# Reading a nanobody interface on a phage tail assembly chaperone

The target is a phage tail assembly chaperone from Pseudomonas, or possibly one domain of it. The site is mostly helical, mixing hydrophobic and charged side chains.

Target sequence: MAKFTIAQDPTFTKKVKIPRIGRDPVEVGFTFKYRTQSEVADLISKWGKRRQEVAEKVGEPELVETVRARLDLEGSELLEIVEAWEFDDELCHASAVALCESVQGLFARISADYFDALKAERLGN

Starting nanobody: QVQLQESGGGLVQAGGSLRLSCAASGTTLILYDMGWYRQAPGKEREFVATITFFGRTNYADSVKGRFTISRDNAKNTVYLQMNSLKPEDTAVYYCAVKEGLDLEPAYWGQGTQVTVSS

In silico complex, binder last:
Amino acid sequence: MAKFTIAQDPTFTKKVKIPRIGRDPVEVGFTFKYRTQSEVADLISKWGKRRQEVAEKVGEPELVETVRARLDLEGSELLEIVEAWEFDDELCHASAVALCESVQGLFARISADYFDALKAERLGN
Amino acid sequence: QVQLQESGGGLVQAGGSLRLSCAASGTTLILYDMGWYRQAPGKEREFVATITFFGRTNYADSVKGRFTISRDNAKNTVYLQMNSLKPEDTAVYYCAVKEGLDLEPAYWGQGTQVTVSS
Repeated sequence: MAKFTIAQDPTFTKKVKIPRIGRDPVEVGFTFKYRTQSEVADLISKWGKRRQEVAEKVGEPELVETVRARLDLEGSELLEIVEAWEFDDELCHASAVALCESVQGLFARISADYFDALKAERLGN
Repeated sequence: QVQLQESGGGLVQAGGSLRLSCAASGTTLILYDMGWYRQAPGKEREFVATITFFGRTNYADSVKGRFTISRDNAKNTVYLQMNSLKPEDTAVYYCAVKEGLDLEPAYWGQGTQVTVSS
């Protein structure tokens, strides 16, 4: 049959360590959307533009408004890289926001794992 | 393993300019708030500038109007443009990654020396 193709599979899976308050972390499976190098560059540009647009709309708001705007945006950005996950919660904007809010800095950790997994030395996993 | 590497330091005459760069590897800087800090000999490390997730900037009073922090997400790099330099700006400059609002920096670069002569 066909030997090998240049195109990668459209998704890949990776366990992500999720911290928990007062308990050991758990490893949760995530199904991520594969992106080529140019597609990653486009995504990063899109995220930068969207963040700028949101910042212009909120102006100089109260702290709580800034936090909620950041979490809302992080939830949307998480949905752009995650196709499925092993949480019992349905993957949607509300649950993505809830996840990002559950542990400070969690969006950055999940997203860093995603971008790191796209590197050549990690794709074989 | 986030690695941050500063560059662009050196010796400059008072009134001169320098641009510091902070290149990251092992991570994508768009994910974080970023900051510049400095430490003069015999002094505590002090805040210089920060740029947030949304791109908002804050500066120490001592550098406002003279320094500009910026980021280039495509190059995975943060910059500090330093104008109208004074001998008091002499220090080792560090870039740092902040993982969330009001958190202490999680990762630090190794620093680059800036020396401003009279």

Every structure and binding effect here is computed and awaits experimental confirmation. Numbering runs sequentially along each chain, not by an antibody scheme. Each design edits the best binder so far, the incumbent.

## 1. F54I and L101V

Binder Phe54, in CDR2, lies against target Arg51, Val54, Ala55, Ala69, Arg70 and Leu73; binder Leu101, in CDR3, grazes the surface. Can you tell whether F54I with L101V damages the interface?

Yes, predicted binding suffers badly, and no reliable pose emerges. Isoleucine may cover less of this patch than the ring, though either edit could be responsible.

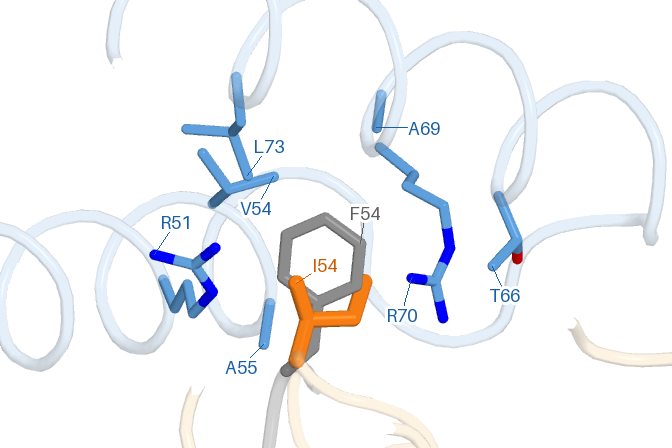
F54I, with the old side chain gray, the new one orange, and target residues including Arg51 and Leu73 blue. These views use one predicted model apiece and draw its polar contacts as dashes; some don't hold up in repeat predictions, and the text doesn't count them.

## 2. I30Q, F54V and L101E

Binder Ile30, in CDR1, touches target Ile44 and Trp47. Would I30Q, together with F54V and L101E at the positions just discussed, hurt binding?

Yes, they are predicted to hurt greatly, leaving the binder's placement uncertain. Lost hydrophobic contact is a plausible cause.

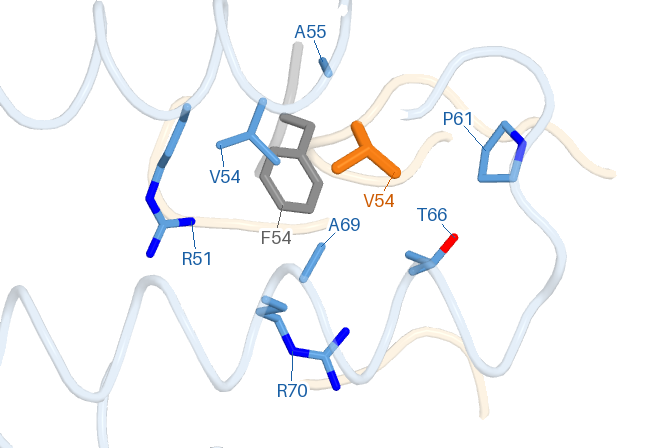
F54V beside target Val54, Ala55 and Arg70.

## 3. I30R and L103F

Binder Ile30 has hydrophobic partners, while binder Leu103, in CDR3, meets target Gln104. After I30R and L103F, how well does the nanobody bind?

Probably far less well, with no dependable pose. Charge may be unwelcome at position 30, but the larger CDR3 side chain could also matter.

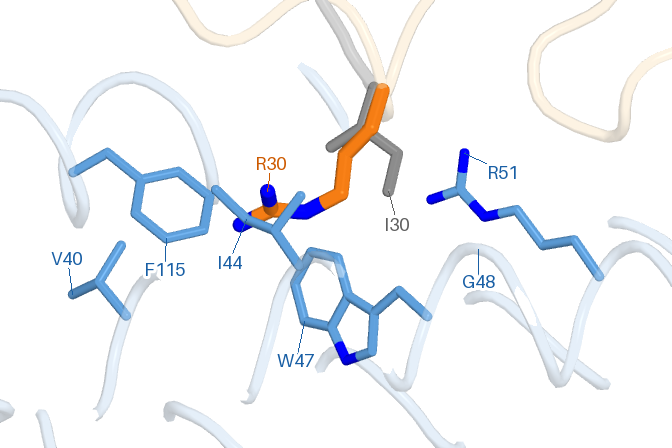
I30R laid onto the incumbent's pose, near target Ile44 and Trp47.

## 4. L31R and R56K

Binder Leu31, in CDR1, nestles among target Phe107, Ala108, Ser111, Ala112 and Phe115. Binder Arg56, in CDR2, hydrogen-bonds to the target backbone at Ala55 and Gly59. Does L31R with R56K outperform the incumbent?

No, it is predicted to fall far short, and no convincing complex forms. Burying arginine in a largely nonpolar patch may be costly, and lysine offers fewer hydrogen bonds.

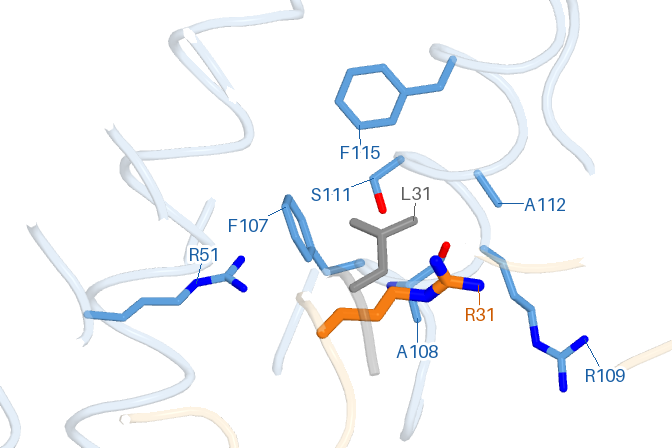
L31R among target Phe107, Ala112 and Phe115.

## 5. L31V

Consider binder Leu31 again, in that same patch. Does shortening it with L31V damage the interface?

No, it likely benefits binding, and this design becomes the incumbent. Valine keeps every partner except target Phe107, while binder Glu99 gains contact with target Ala108 and a salt bridge to Arg109. The smaller side chain may let CDR3 settle closer.

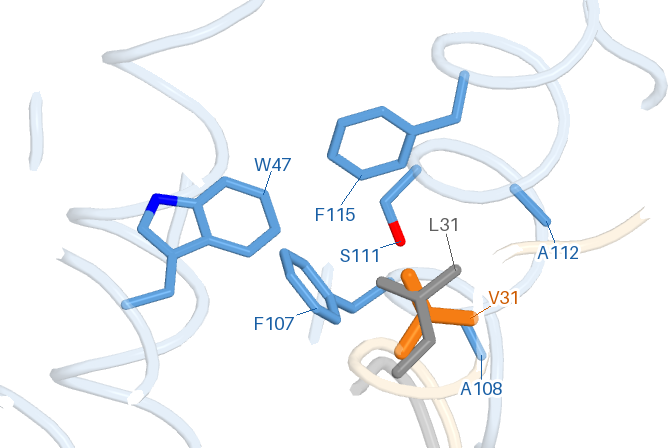
L31V facing target Ala108, Ser111 and Phe115.

## 6. Y32L, F53D and R56Q

Binder Tyr32 touches target Ala108; binder Phe53 meets target Arg51, Arg70, Leu73, Glu74 and Phe107; binder Arg56 now also reaches target Pro61 and Thr66. Would Y32L, F53D and R56Q hurt?

Yes, the predicted loss is large, with no trustworthy pose. Aspartate may be repelled by target Glu74, although the three effects cannot be separated.

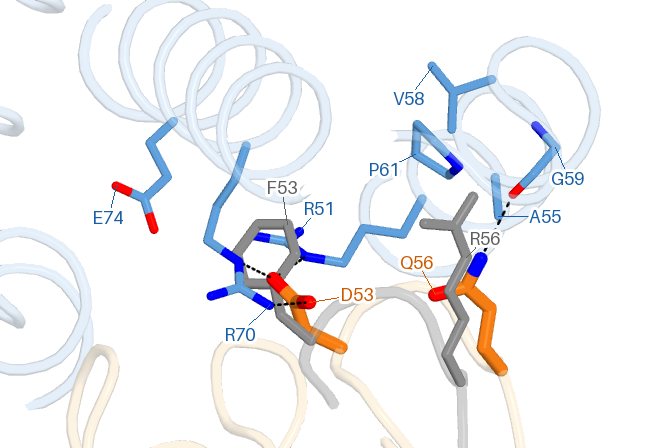
F53D and R56Q near target Gly59, Arg70 and Glu74.

## 7. I30F

Besides touching target Ile44 and Trp47, binder Ile30 hydrogen-bonds through its backbone to target Arg51. After I30F, how well does it bind?

Probably less well. The ring keeps those contacts and reaches target Phe115, but binder Val31 loses target Ser111 and Phe115, and binder Thr28 loses target Ile44. The extra bulk seems to displace its neighbours.

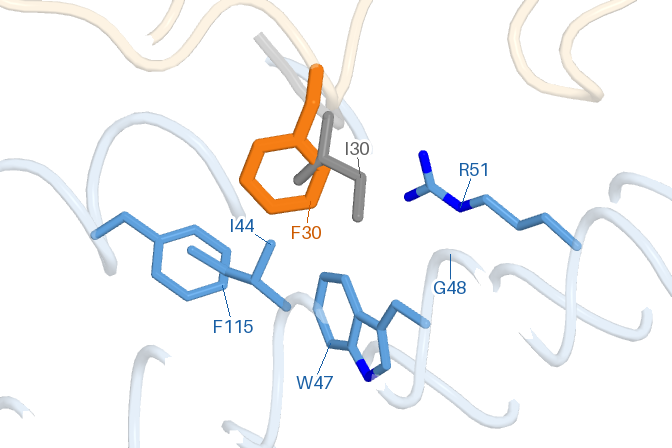
I30F beside target Ile44, Trp47 and Phe115.

## 8. T27N

Binder Thr27, in CDR1, only brushes target Ala112 and Lys119. Does T27N outperform the incumbent?

No, it is expected to underperform. Asparagine meets target Ile44 and Phe115, but binder Thr28 loses both and binder Val31 loses the latter. A polar amide may be a poor substitute on that hydrophobic surface.

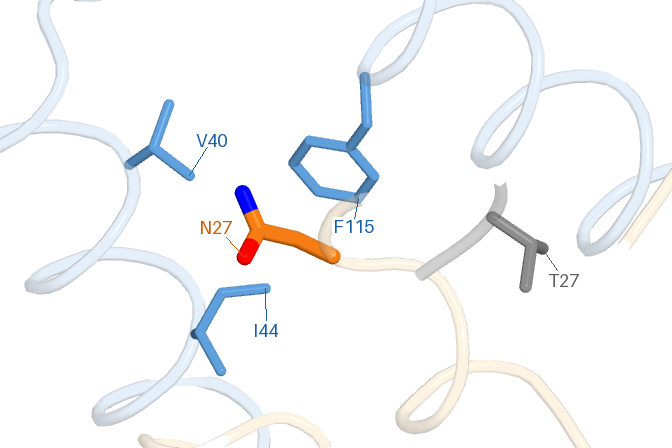
T27N near target Ile44 and Phe115, with the old binder laid onto the new pose.

## 9. E99Q

Binder Glu99, in CDR3, touches target Ala108 and pairs with Arg109. Can you tell whether E99Q damages the interface?

Yes, binding likely suffers. Glutamine loses both contacts and merely skims target Gly105. Since its size is similar, the missing charge is the likely cause.

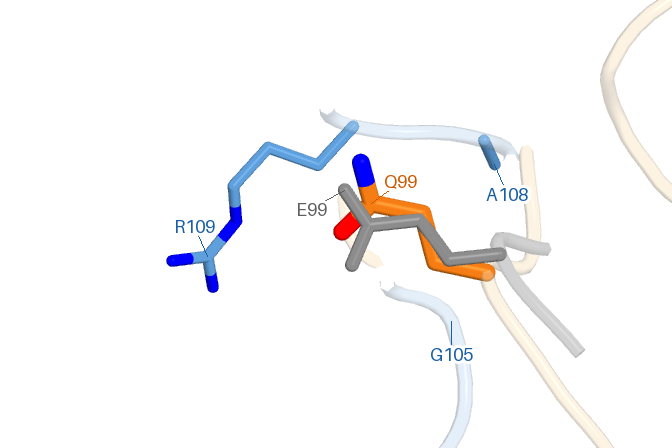
E99Q with target Gly105, Ala108 and Arg109.

## 10. M34T, F53Y and L101I

Binder Met34 makes no steady contact, binder Phe53 lies against target Glu74 and its neighbours, and binder Leu101 grazes target Arg70. Would M34T, F53Y and L101I hurt?

No, they should actually help, and all three carry forward. Tyrosine hydrogen-bonds to target Glu77 and the Glu74 backbone, while the other two positions gain nothing visible. The hydroxyl is a tempting explanation, but it is not tested alone.

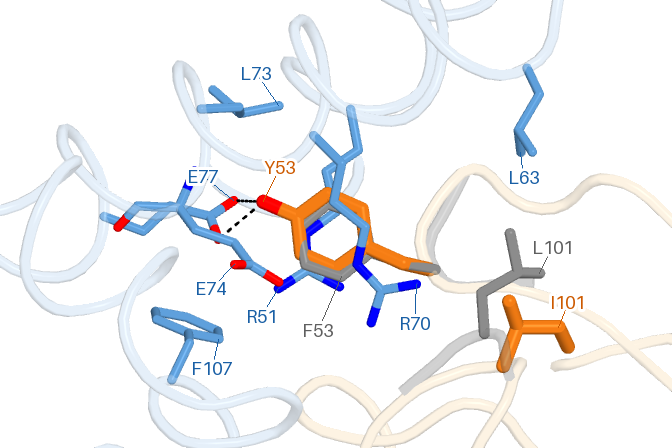
F53Y and L101I with target Arg70, Glu74 and Glu77.

## 11. D33W

Binder Asp33, in CDR1, forms a salt bridge with target Arg70. After D33W, how does binding fare?

Probably worse. Tryptophan rests against that arginine, but the contact apparently cannot replace the charge pair.

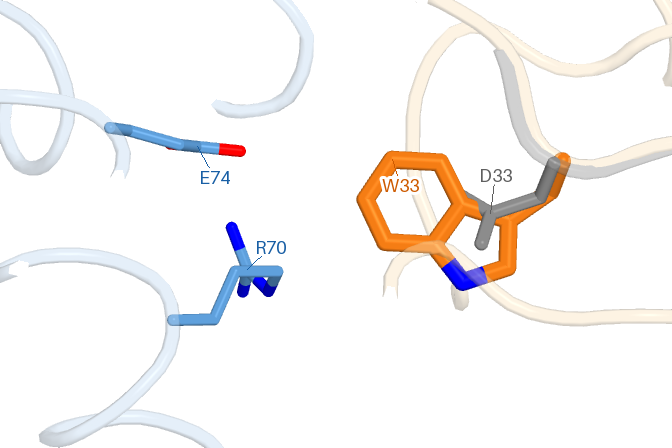
D33W beside target Arg70 and Glu74.

## 12. Y53W

Binder Tyr53 hydrogen-bonds to target Glu74 and Glu77. Does Y53W beat the incumbent?

No, predicted binding is weaker. Tryptophan touches the same residues and adds a backbone hydrogen bond to target Arg51, but loses both of tyrosine's bonds. Those seem to matter more than ring size.

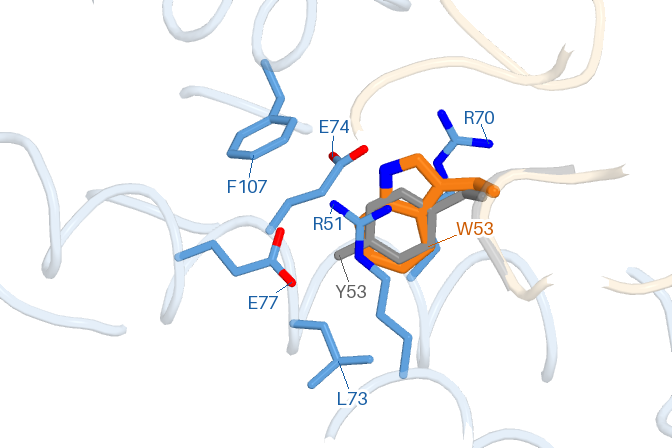
Y53W among target Arg51, Glu74 and Glu77.

## 13. I30M, D33E and Y53H

Binder Ile30, Asp33 and Tyr53 engage target Ile44, Arg70 and Glu77 respectively, among others. Do I30M, D33E and Y53H damage the interface?

Yes, binding likely suffers severely. The pose shifts: methionine misses Ile44, glutamate makes no salt bridge, and histidine retains only Arg70. Similar chemistry apparently does not guarantee a similar fit.

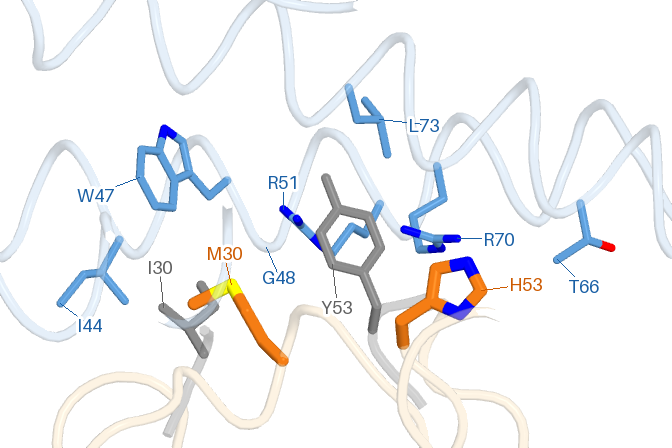
Y53H and I30M with target Trp47, Arg51 and Arg70.

## 14. T28R and V31L

In CDR1, binder Thr28 touches target Ile44 and Phe115, and binder Val31 touches target Ser111, Ala112 and Phe115. Would T28R with V31L hurt?

No, the pair should help, and it gives the new incumbent. Arginine keeps threonine's partners, perhaps through its nonpolar stem, while leucine adds target Phe107 and Ala108. Valine is favored in design 5, so either the surroundings change that preference or arginine outweighs the reversal.

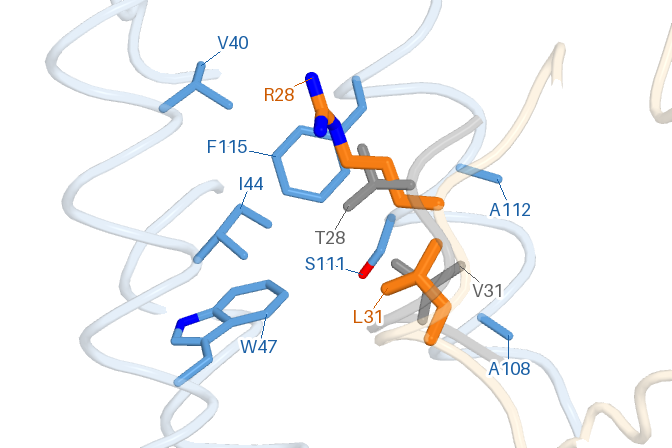
V31L and T28R near target Ile44, Ala108 and Phe115.

## 15. R28N and F54Y

Binder Arg28 rests on target Ile44 and Phe115; binder Phe54 meets target Arg51, Val54, Ala55, Ala69 and Arg70. After R28N and F54Y, how well does it bind?

Probably much less well. Asparagine hardly reaches Ile44, and tyrosine loses Ala69 while hydrogen-bonding to the target backbone at Thr66 and Arg70. The new bonds may not repay the lost packing.

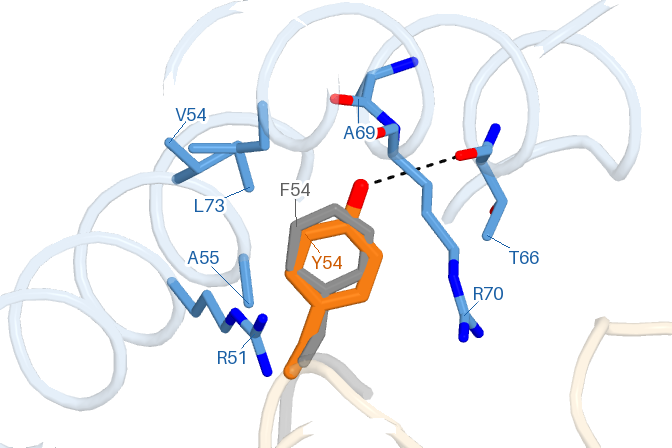
F54Y beside target Thr66, Ala69 and Arg70.

## 16. F54M and G100I

Binder Phe54 lies against target Arg70, which binder Gly100, in CDR3, only brushes. Does F54M with G100I outperform the incumbent?

No, it is computed to do far worse, without a credible pose. Methionine lacks the rigid ring, and replacing glycine may strain the loop.

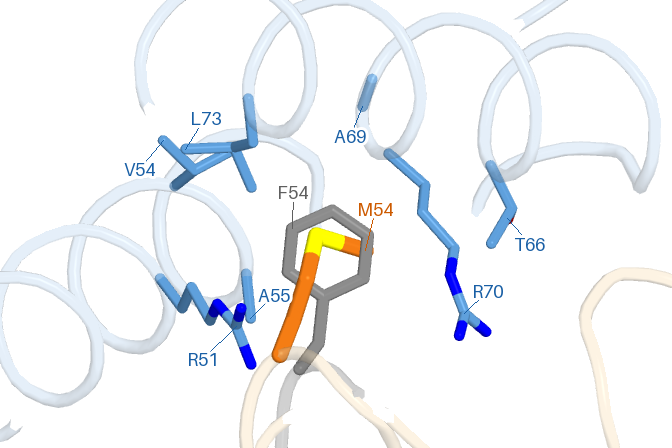
F54M among target Arg51, Val54 and Arg70.

## 17. G26W, R28M and F54N

Binder Gly26 skims target Lys119, while binder Arg28 and Phe54 occupy their familiar patches. Can you tell whether G26W, R28M and F54N damage the interface?

Yes, predicted binding drops sharply. Tryptophan reaches target Asp116 and methionine keeps arginine's partners, but asparagine retains only target Arg51 and Ala55. Binder Tyr53 also loses its bond to target Glu77, suggesting that the neighbouring ring helps position it.

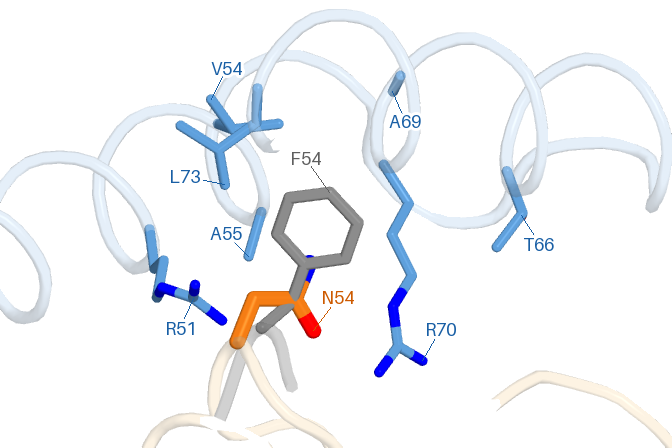
F54N near target Arg51 and Ala55.

## 18. Y53E, F54W and L103F

Binder Tyr53 and Phe54 share target Arg51 and Arg70, and binder Leu103 touches target Gln104. Would Y53E, F54W and L103F hurt?

Yes, they are predicted to hurt greatly, and no placement is reliable. Glutamate may repel target Glu74 and Glu77, and tryptophan may be too large.

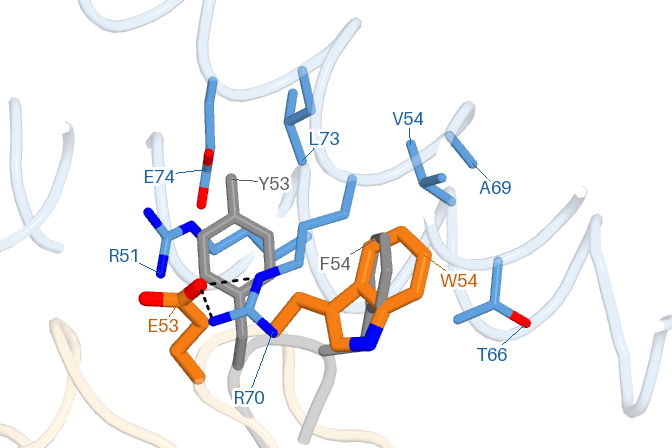
F54W and Y53E with target Arg51, Arg70 and Glu74.

## What this target wants

The best binder is design 14, which carries T28R, M34T, F53Y and L101I. It is predicted to bind far better than the start, with a confidently modelled interface.

Final sequence: QVQLQESGGGLVQAGGSLRLSCAASGTRLILYDTGWYRQAPGKEREFVATITYFGRTNYADSVKGRFTISRDNAKNTVYLQMNSLKPEDTAVYYCAVKEGIDLEPAYWGQGTQVTVSS

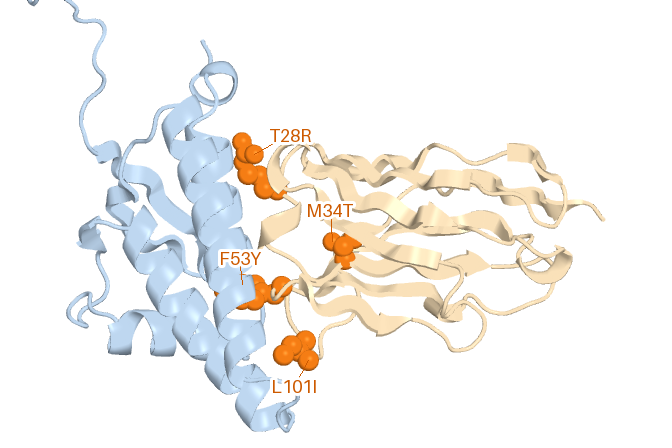
The final complex, with the target pale blue, the binder pale orange, and side chains that differ from the start as orange spheres.

In the binder's CDR1, the predictions favor aliphatic side chains: isoleucine at 30 against target Ile44 and Trp47, and leucine or valine at 31 against target Ala112 and Phe115. Arginine fits alongside at 28.

In CDR2, they favor binder Tyr53 bonding to target Glu77, binder Phe54 packing by target Val54 and Ala69, and binder Arg56 bonding to the target backbone. Every design replacing Phe54 fares far worse, although none changes it alone.

They also favor two salt bridges, from binder Asp33 to target Arg70 and from binder Glu99 to target Arg109. They argue against removing those charges, placing charged or polar groups on the hydrophobic patches, and adding bulk that costs neighbouring residues their contacts.